An aspartate sat in an exposed loop of the target, a bacterial Mur ligase-like protein, with a leucine on one side and a phenylalanine on the other. It formed part of the site addressed by a nanobody of 113 residues.

Target sequence: MIRRKLKEIEKMAKGFNLAEEYEEIYIEGISTDSRSIKKGQLFITLIGENFNGHNFLEKAIENGAIATLWAKSEPIPPLDFPIIARCRILQLA

Starting binder sequence: DVQLVESGGGLVQPGGSLRLSCAASESIAGVNRLAWYRQGPGEQRELVAVIFRYGNTIYADSVKGRFTISRDNAKNMVYLLMSNLRPEDTAVYYCNRSKDSPWGQGTQVTVSS

This is the structural model for those sequences.
């Protein structure tokens, strides 16, 4: 089980936007597939030729995500939820 | 405009349990995020637990495994069940939607041997 603080994830992703109050919160794993999210996980958005993970945040939250790693090039949702914006798009192979 | 009133605090021995309640003046069914914060003597207010509308929860690492946040949208209530209390949990506890929302008076929890 991968266990990491959100502030460490923000640093590793060279990100921003994480509210200070969430910095010491741990996630318990990661997933790039909103349908397979387990409770406590970080949802990582990916963009492929025919796929944009940013369209699936609601599904990821419904399935148990507590944070997301989001491309800064996409509109940041006005949702009170732990969102780490990152400078580069993570792509599927 | 939503008023949140905290209650249920008290004096408890180390290892004890206590349930805090937060009564909302308006419906919380559509409220995405509800949280408990606490402020110990001489300390800044800190986040303790969050519950989102789908039931996802976040806990500060210092309370994980000991505290449980829950919400009852039908009763407009948020709860914090605290177990295995320690002197370090002594604080005024606040319920709120966000740190930018008006704060209530809080409820005092004192854990003392």
């Amino acid at each position: 089980m991968i266990r990491r603080k959100l502030k460490e994830i923000e640093k590793m992703a060279k990100g921003f936007n994480l509210a200070e109050e969430y910095e010491e919160i741990y996630i318990e794993g990661i997933s790039t597939d909103s349908r397979s999210i387990k409770k406590g996980q970080l949802f990582i958005t990916l963009i492929g030729e025919n796929f944009n993970g940013h369209n699936f945040l609601e599904k990821a939250i419904e399935n148990g995500a507590i944070a997301t790693l989001w491309a800064k090039s996409e509109p940041i949702p006005p949702l009170d939820f732990p969102i780490i914006a990152r400078c580069r798009i993570l792509q599927l192979a | 405009d939503v008023q949140l009133v905290e209650s249920g605090g008290g004096l408890v021995q180390p290892g004890g349990s206590l349930r805090l309640s937060c009564a909302a003046s308006e419906s919380i069914a559509g409220v995405n995020r509800l949280a408990w914060y606490r402020q110990g003597p001489g300390e800044q207010r800190e986040l303790v637990a969050v519950i989102f509308r789908y039931g996802n929860t976040i806990y500060a690492d210092s309370v994980k495994g000991r505290f449980t946040i829950s919400r009852d949208n039908a009763k407009n209530m948020v709860y914090l069940l605290m177990s295995n209390l320690r002197p370090e949990d002594t604080a005024v506890y606040y319920c709120n939607r966000s740190k930018d929302s008006p704060w209530g008076q809080g409820t005092q929890v004192t854990v003392s041997s």

All structures and changes in binding were computed, not measured. Residues were numbered sequentially along each chain, without an antibody numbering scheme.

In the starting model, that aspartate, the target's D80, met the binder's CDR1 loop. CDR2 lay across the target's helical residues E58, I61 and E62 and the neighbouring loops, while the binder's framework reached the target's R3, E21, Y22, Y26 and E28. Each candidate was made from the best design so far, called the baseline, and compared with it.

The first candidate changed R to E at position 33, and its predicted hold on the target was far looser. In CDR1, R33 had formed salt bridges with the target's E21 and D80 and a hydrogen bond to its Y22. The candidate could not be placed reliably, probably because an acid between two acids would be repelled.

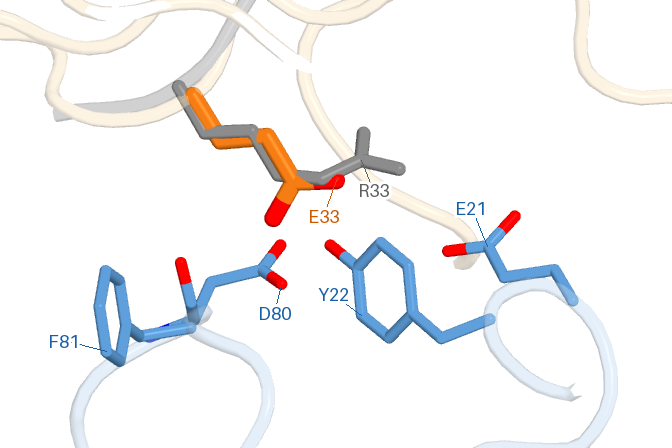
R to E at position 33 is overlaid on the baseline pose, with the old side chain gray, the new one orange and target E21, Y22, D80 and F81 blue. The close-ups each come from a single predicted structure, whose polar contacts are dashed; only those that persist from model to model count as bonds in the text.

After I to F at position 58, the binder showed a large loss in predicted affinity. This CDR2 isoleucine had nestled against the target's I25, I66 and P82. No dependable pose emerged with phenylalanine, suggesting that shape mattered here as well as hydrophobicity.

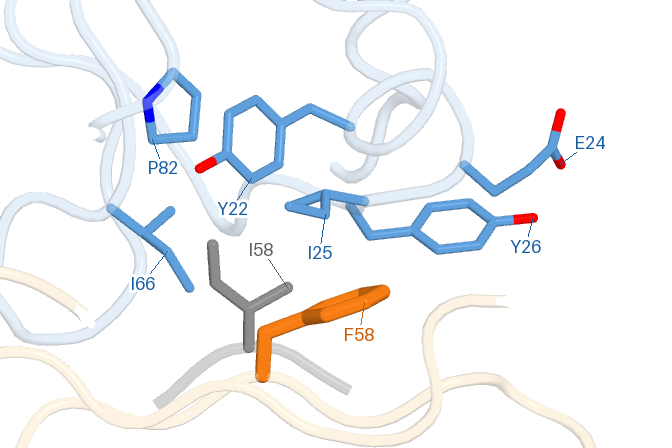
I to F at position 58 is shown with target Y22, I25, I66 and P82.

With Y to W at position 59, modelled binding was essentially unchanged. Either ring at this CDR2 position only grazed the target's I25, and the edit was not kept.

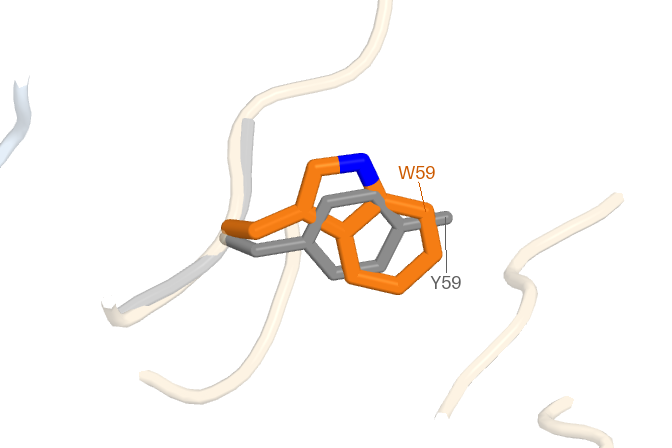
Y to W at position 59 is shown, with no target residue close enough to draw.

For the candidate combining R to E at position 33, R to S at position 53 and S to A at position 101, computed affinity was far lower. Its pose was uncertain. The binder's R53 had paired with the target's E58, whereas S101 in CDR3 had made no lasting contact. The charge reversal at 33 could explain the loss by itself, so little could be learned about the other edits.

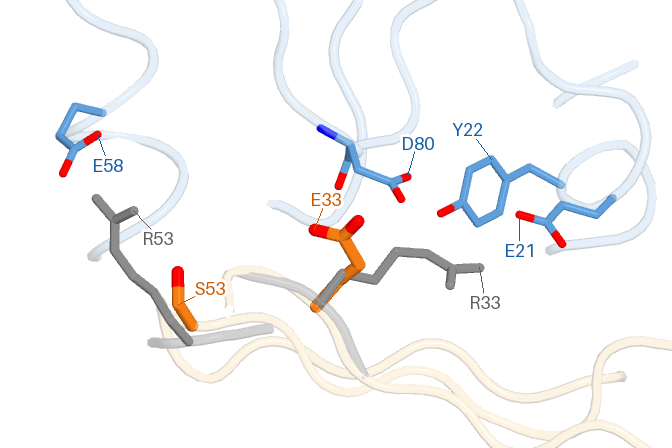
R to E at position 33 and R to S at position 53 are overlaid on the baseline pose near target E21, Y22, E58 and D80.

Given N to W at position 32, predicted binding rose. The CDR1 asparagine had offered just a hydrogen bond to the backbone of the target's D80. Tryptophan preserved that bond and also lay against the target's I61, L79, D80 and F81. The added burial apparently outweighed the loss of contact between binder Y54 and target I61. This candidate became the baseline.

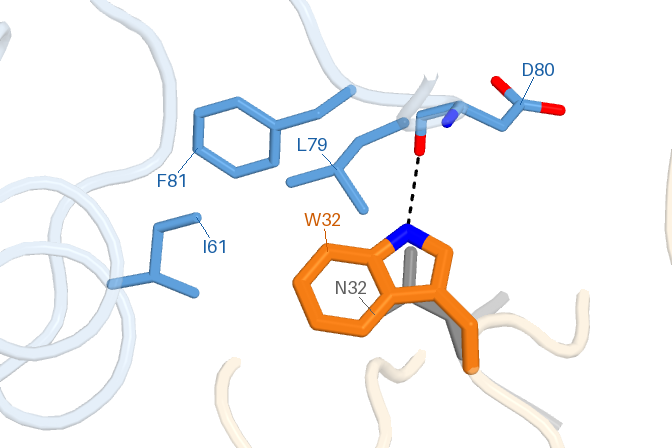
N to W at position 32 is shown with target I61, L79, D80 and F81.

The outcome of R to K at position 33, Y to W at position 59 and R to K at position 97 was no real change in modelled engagement. K33 reproduced the arginine's salt bridges and hydrogen bond, while positions 59 and 97 still only brushed the target's I25 and D80, respectively. The baseline stood.

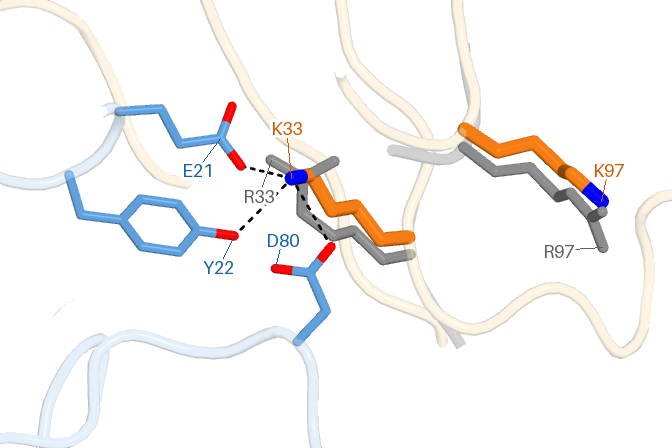
R to K at positions 33 and 97 is shown with target E21, Y22 and D80.

Changing D to N at position 100 left the predicted hold neither tighter nor looser. Neither residue at this CDR3 position touched the target consistently, and the aspartate was retained.

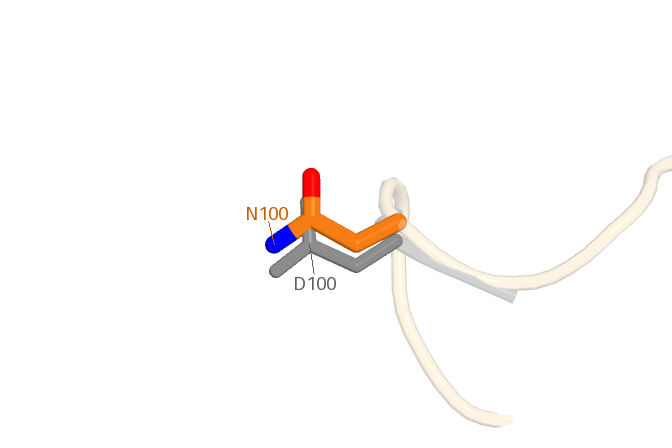
D to N at position 100 is shown, with no target residue within drawing range.

After R to K at position 33 alone, the binder roughly matched the baseline in computed affinity. Lysine again linked the target's E21, Y22 and D80, implying that positive charge mattered more than arginine's particular shape. The edit was not adopted.

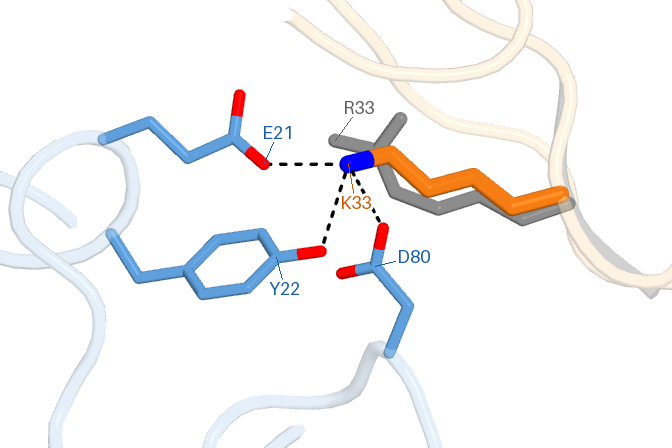
R to K at position 33 is shown with target E21, Y22 and D80.

With Y to L at position 54, N to M at position 56 and T to S at position 57, predicted binding was impaired. L54 gave up tyrosine's hydrogen bond to the target's E58 and rested against its I61 and E62. M56 traded a hydrogen bond to the backbone of target A65 for contact with target K39, G64 and I66. Position 57 stayed peripheral, and binder W32 lost contact with target F81. The missing hydrogen bonds may have been costly, but no single edit could be blamed.

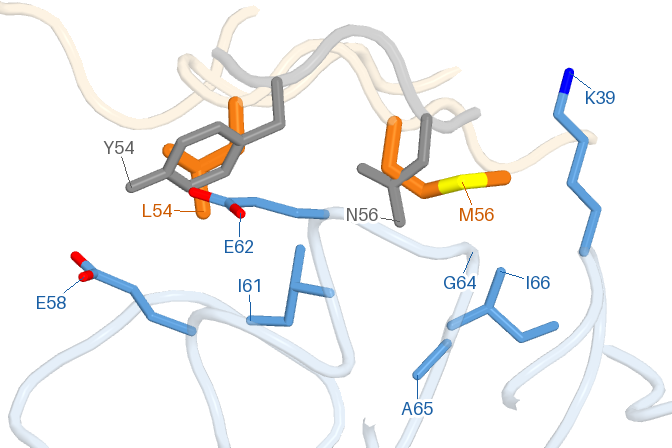
N to M at position 56 and Y to L at position 54 are shown with target K39, E58, I61, E62 and A65.

For R to K at position 33, Y to L at position 54 and Y to F at position 59 together, computed affinity was higher. K33 maintained the salt bridges, L54 leaned on the target's I61 instead of its E58 and E62, and F59 scarcely reached its I25. Leucine against isoleucine was a plausible hydrophobic match, but binder W32 lost contact with target F81, and binder D61 approached the like-charged target E28. The contacts therefore did not clearly explain the gain. All three edits entered the baseline.

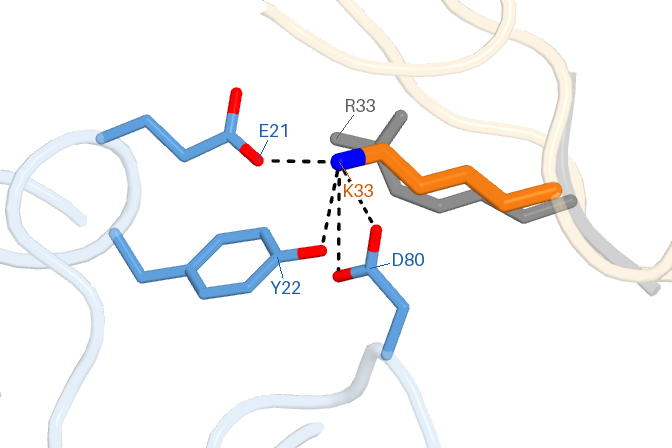
R to K at position 33 is shown beside target E21, Y22 and D80.

Given K to L at position 33, L to Y at position 54 and N to S at position 56, predicted binding dropped sharply. No reliable pose remained. The binder's L54 and N56 had both touched the target's I61, but the likeliest cause lay at 33, where leucine could form no salt bridge.

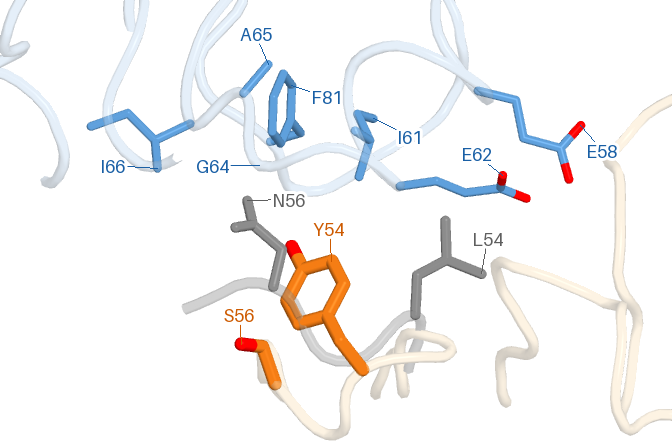
L to Y at position 54 and N to S at position 56 are shown with target E58, I61, E62, G64 and A65.

The outcome of N to Q at position 56 was a loss in modelled engagement. Glutamine still met the target's I61, but binder L54 no longer did. The longer side chain may have displaced its neighbour, and a new hydrogen bond from binder K64 to the backbone of target Y26 apparently did not compensate.

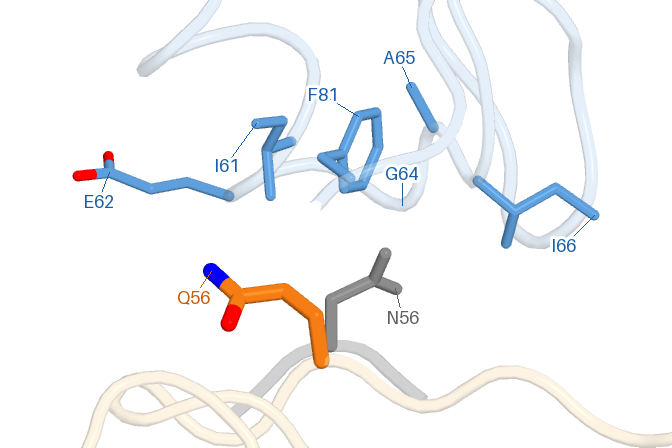
N to Q at position 56 is shown with target I61, G64, A65 and I66.

Changing N to D at position 56, I to E at position 58 and K to I at position 99 made the predicted hold far looser. The binder's N56 had contacted target I61, and its K99 target E21, but the new complex could not be modelled with confidence. Placing a charge against the target's nonpolar I25, I66 and P82 was a likely penalty at 58, though that edit was not isolated.

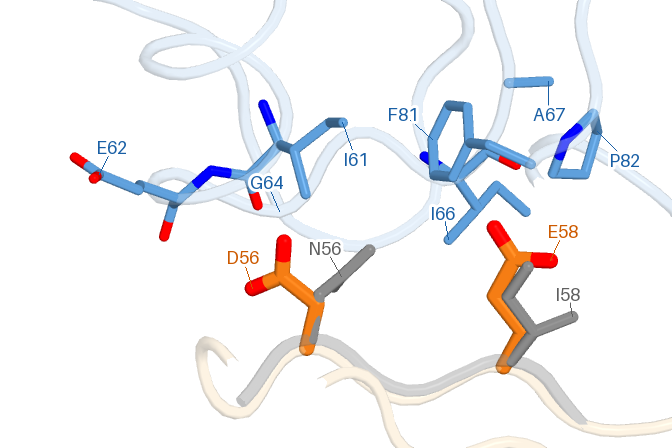
I to E at position 58 and N to D at position 56 are overlaid on the baseline pose near target I61, E62, I66 and P82.

After W to D at position 32, K to R at position 33 and L to Y at position 54, the binder showed a large loss in expected affinity. R33 kept the salt bridges, Y54 regained its hydrogen bond to target E58, and binder K99 paired with target E20. D32, however, merely skimmed the target's L79, giving up tryptophan's packing and backbone hydrogen bond. Those losses, with an acid placed near target D80, offered the most plausible explanation.

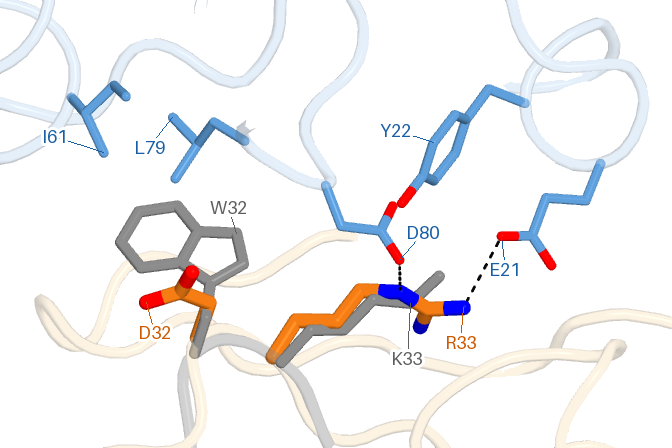
K to R at position 33 and W to D at position 32 are shown with target E21, Y22, I61, L79 and D80.

With T to I at position 57, modelled binding was about the same. Both side chains made only glancing contact with the target's I66, and threonine stayed.

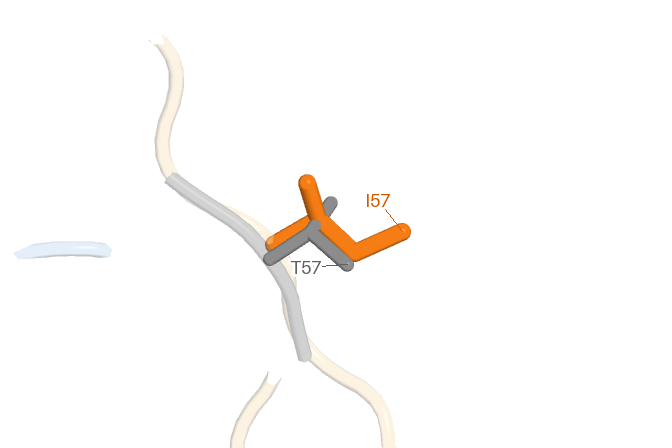
T to I at position 57 is shown, with no target residue near enough to draw.

For W to Y at position 32, F to E at position 52 and L to Q at position 54, computed affinity was far lower. The original residues had covered the target's L79, F81 and I61, respectively. Making all three more polar probably weakened this hydrophobic face, although there was no trustworthy pose to inspect.

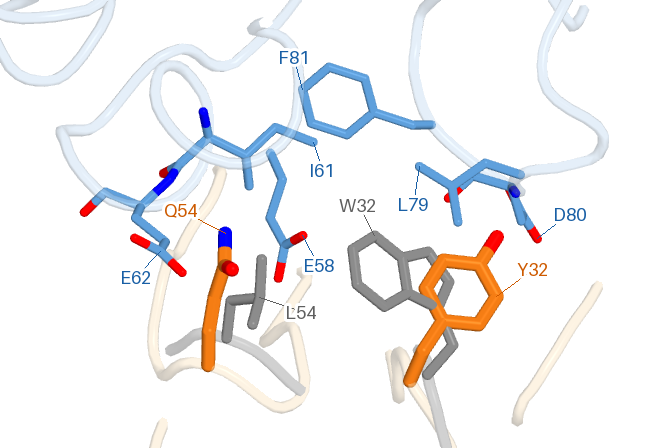
W to Y at position 32 and L to Q at position 54 are overlaid on the baseline pose near target I61, L79, D80 and F81.

Given F to M at position 52, predicted binding dropped steeply. Both CDR2 side chains touched the target's F81, so the contacts alone did not explain the result. A rigid aromatic ring may have fitted there better than a flexible chain.

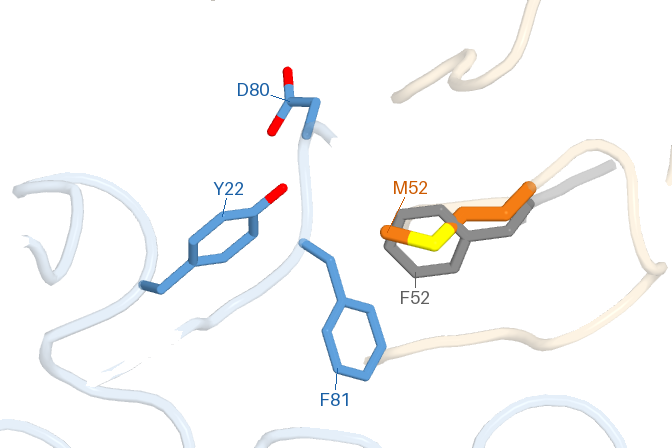
F to M at position 52 is shown with target Y22, D80 and F81.

The outcome of N to S at position 56 alone was an improvement in predicted engagement. Serine kept the contact with the target's I61, settled against its G64 and hydrogen-bonded to the backbone of its G64 and A65. Elsewhere, binder W32 regained target F81, binder L54 reached target E58, and binder K64 bonded to the backbone of target Y26. The smaller residue seemingly let CDR2 sit closer, a benefit presumably masked when it had accompanied L33 and Y54. The edit was kept.

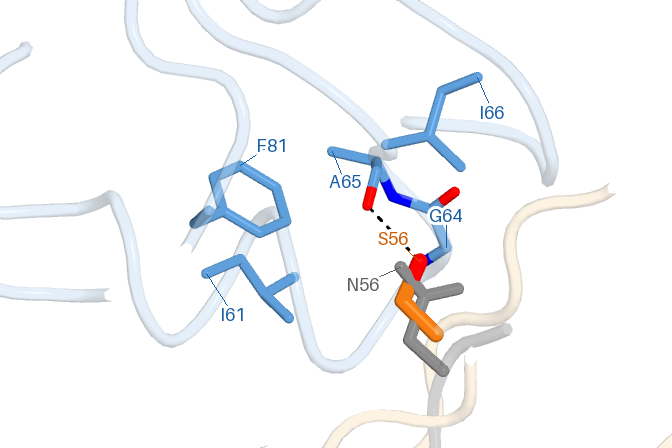
N to S at position 56 is shown with target I61, G64, A65, I66 and F81.

This candidate was the best overall, with a confidently modelled interface and far better predicted binding than the start. It carried W32, K33, L54, S56 and F59.

Final binder sequence: DVQLVESGGGLVQPGGSLRLSCAASESIAGVWKLAWYRQGPGEQRELVAVIFRLGSTIFADSVKGRFTISRDNAKNMVYLLMSNLRPEDTAVYYCNRSKDSPWGQGTQVTVSS

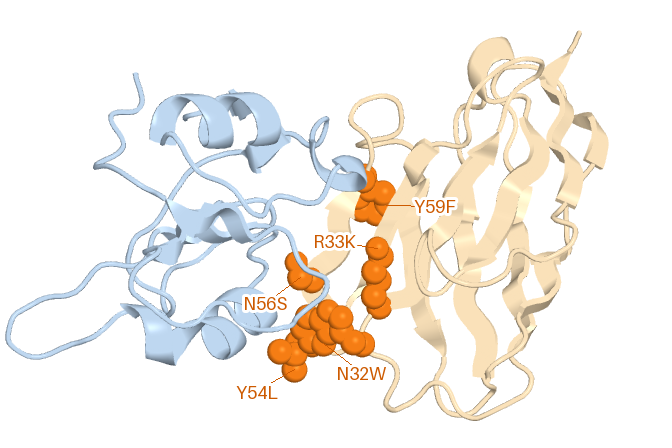
The final complex is shown with the target pale blue, the binder pale orange and the side chains that differ from the start as orange spheres.

Against this target, the predictions favored a positive charge at binder position 33, either lysine or arginine, between the target's E21 and D80. Around it they favored well-fitted hydrophobic side chains: tryptophan at 32 on the target's L79 to F81 loop, phenylalanine at 52 against its F81, and isoleucine at 58 against its I25, I66 and P82. Position 56 did best with a small polar residue that could bond to the target's backbone. Leucine at 54 was supported only in combination, while the edits at 57, 59, 97 and 100 appeared to matter little.

The predictions disfavored an acid at 33, phenylalanine at 58, methionine at 52 and a longer side chain at 56. Less directly, the combined edits argued against an uncharged residue at 33 and against acids at 32, 52 or 58, where the target presented nonpolar surface within an already acidic site.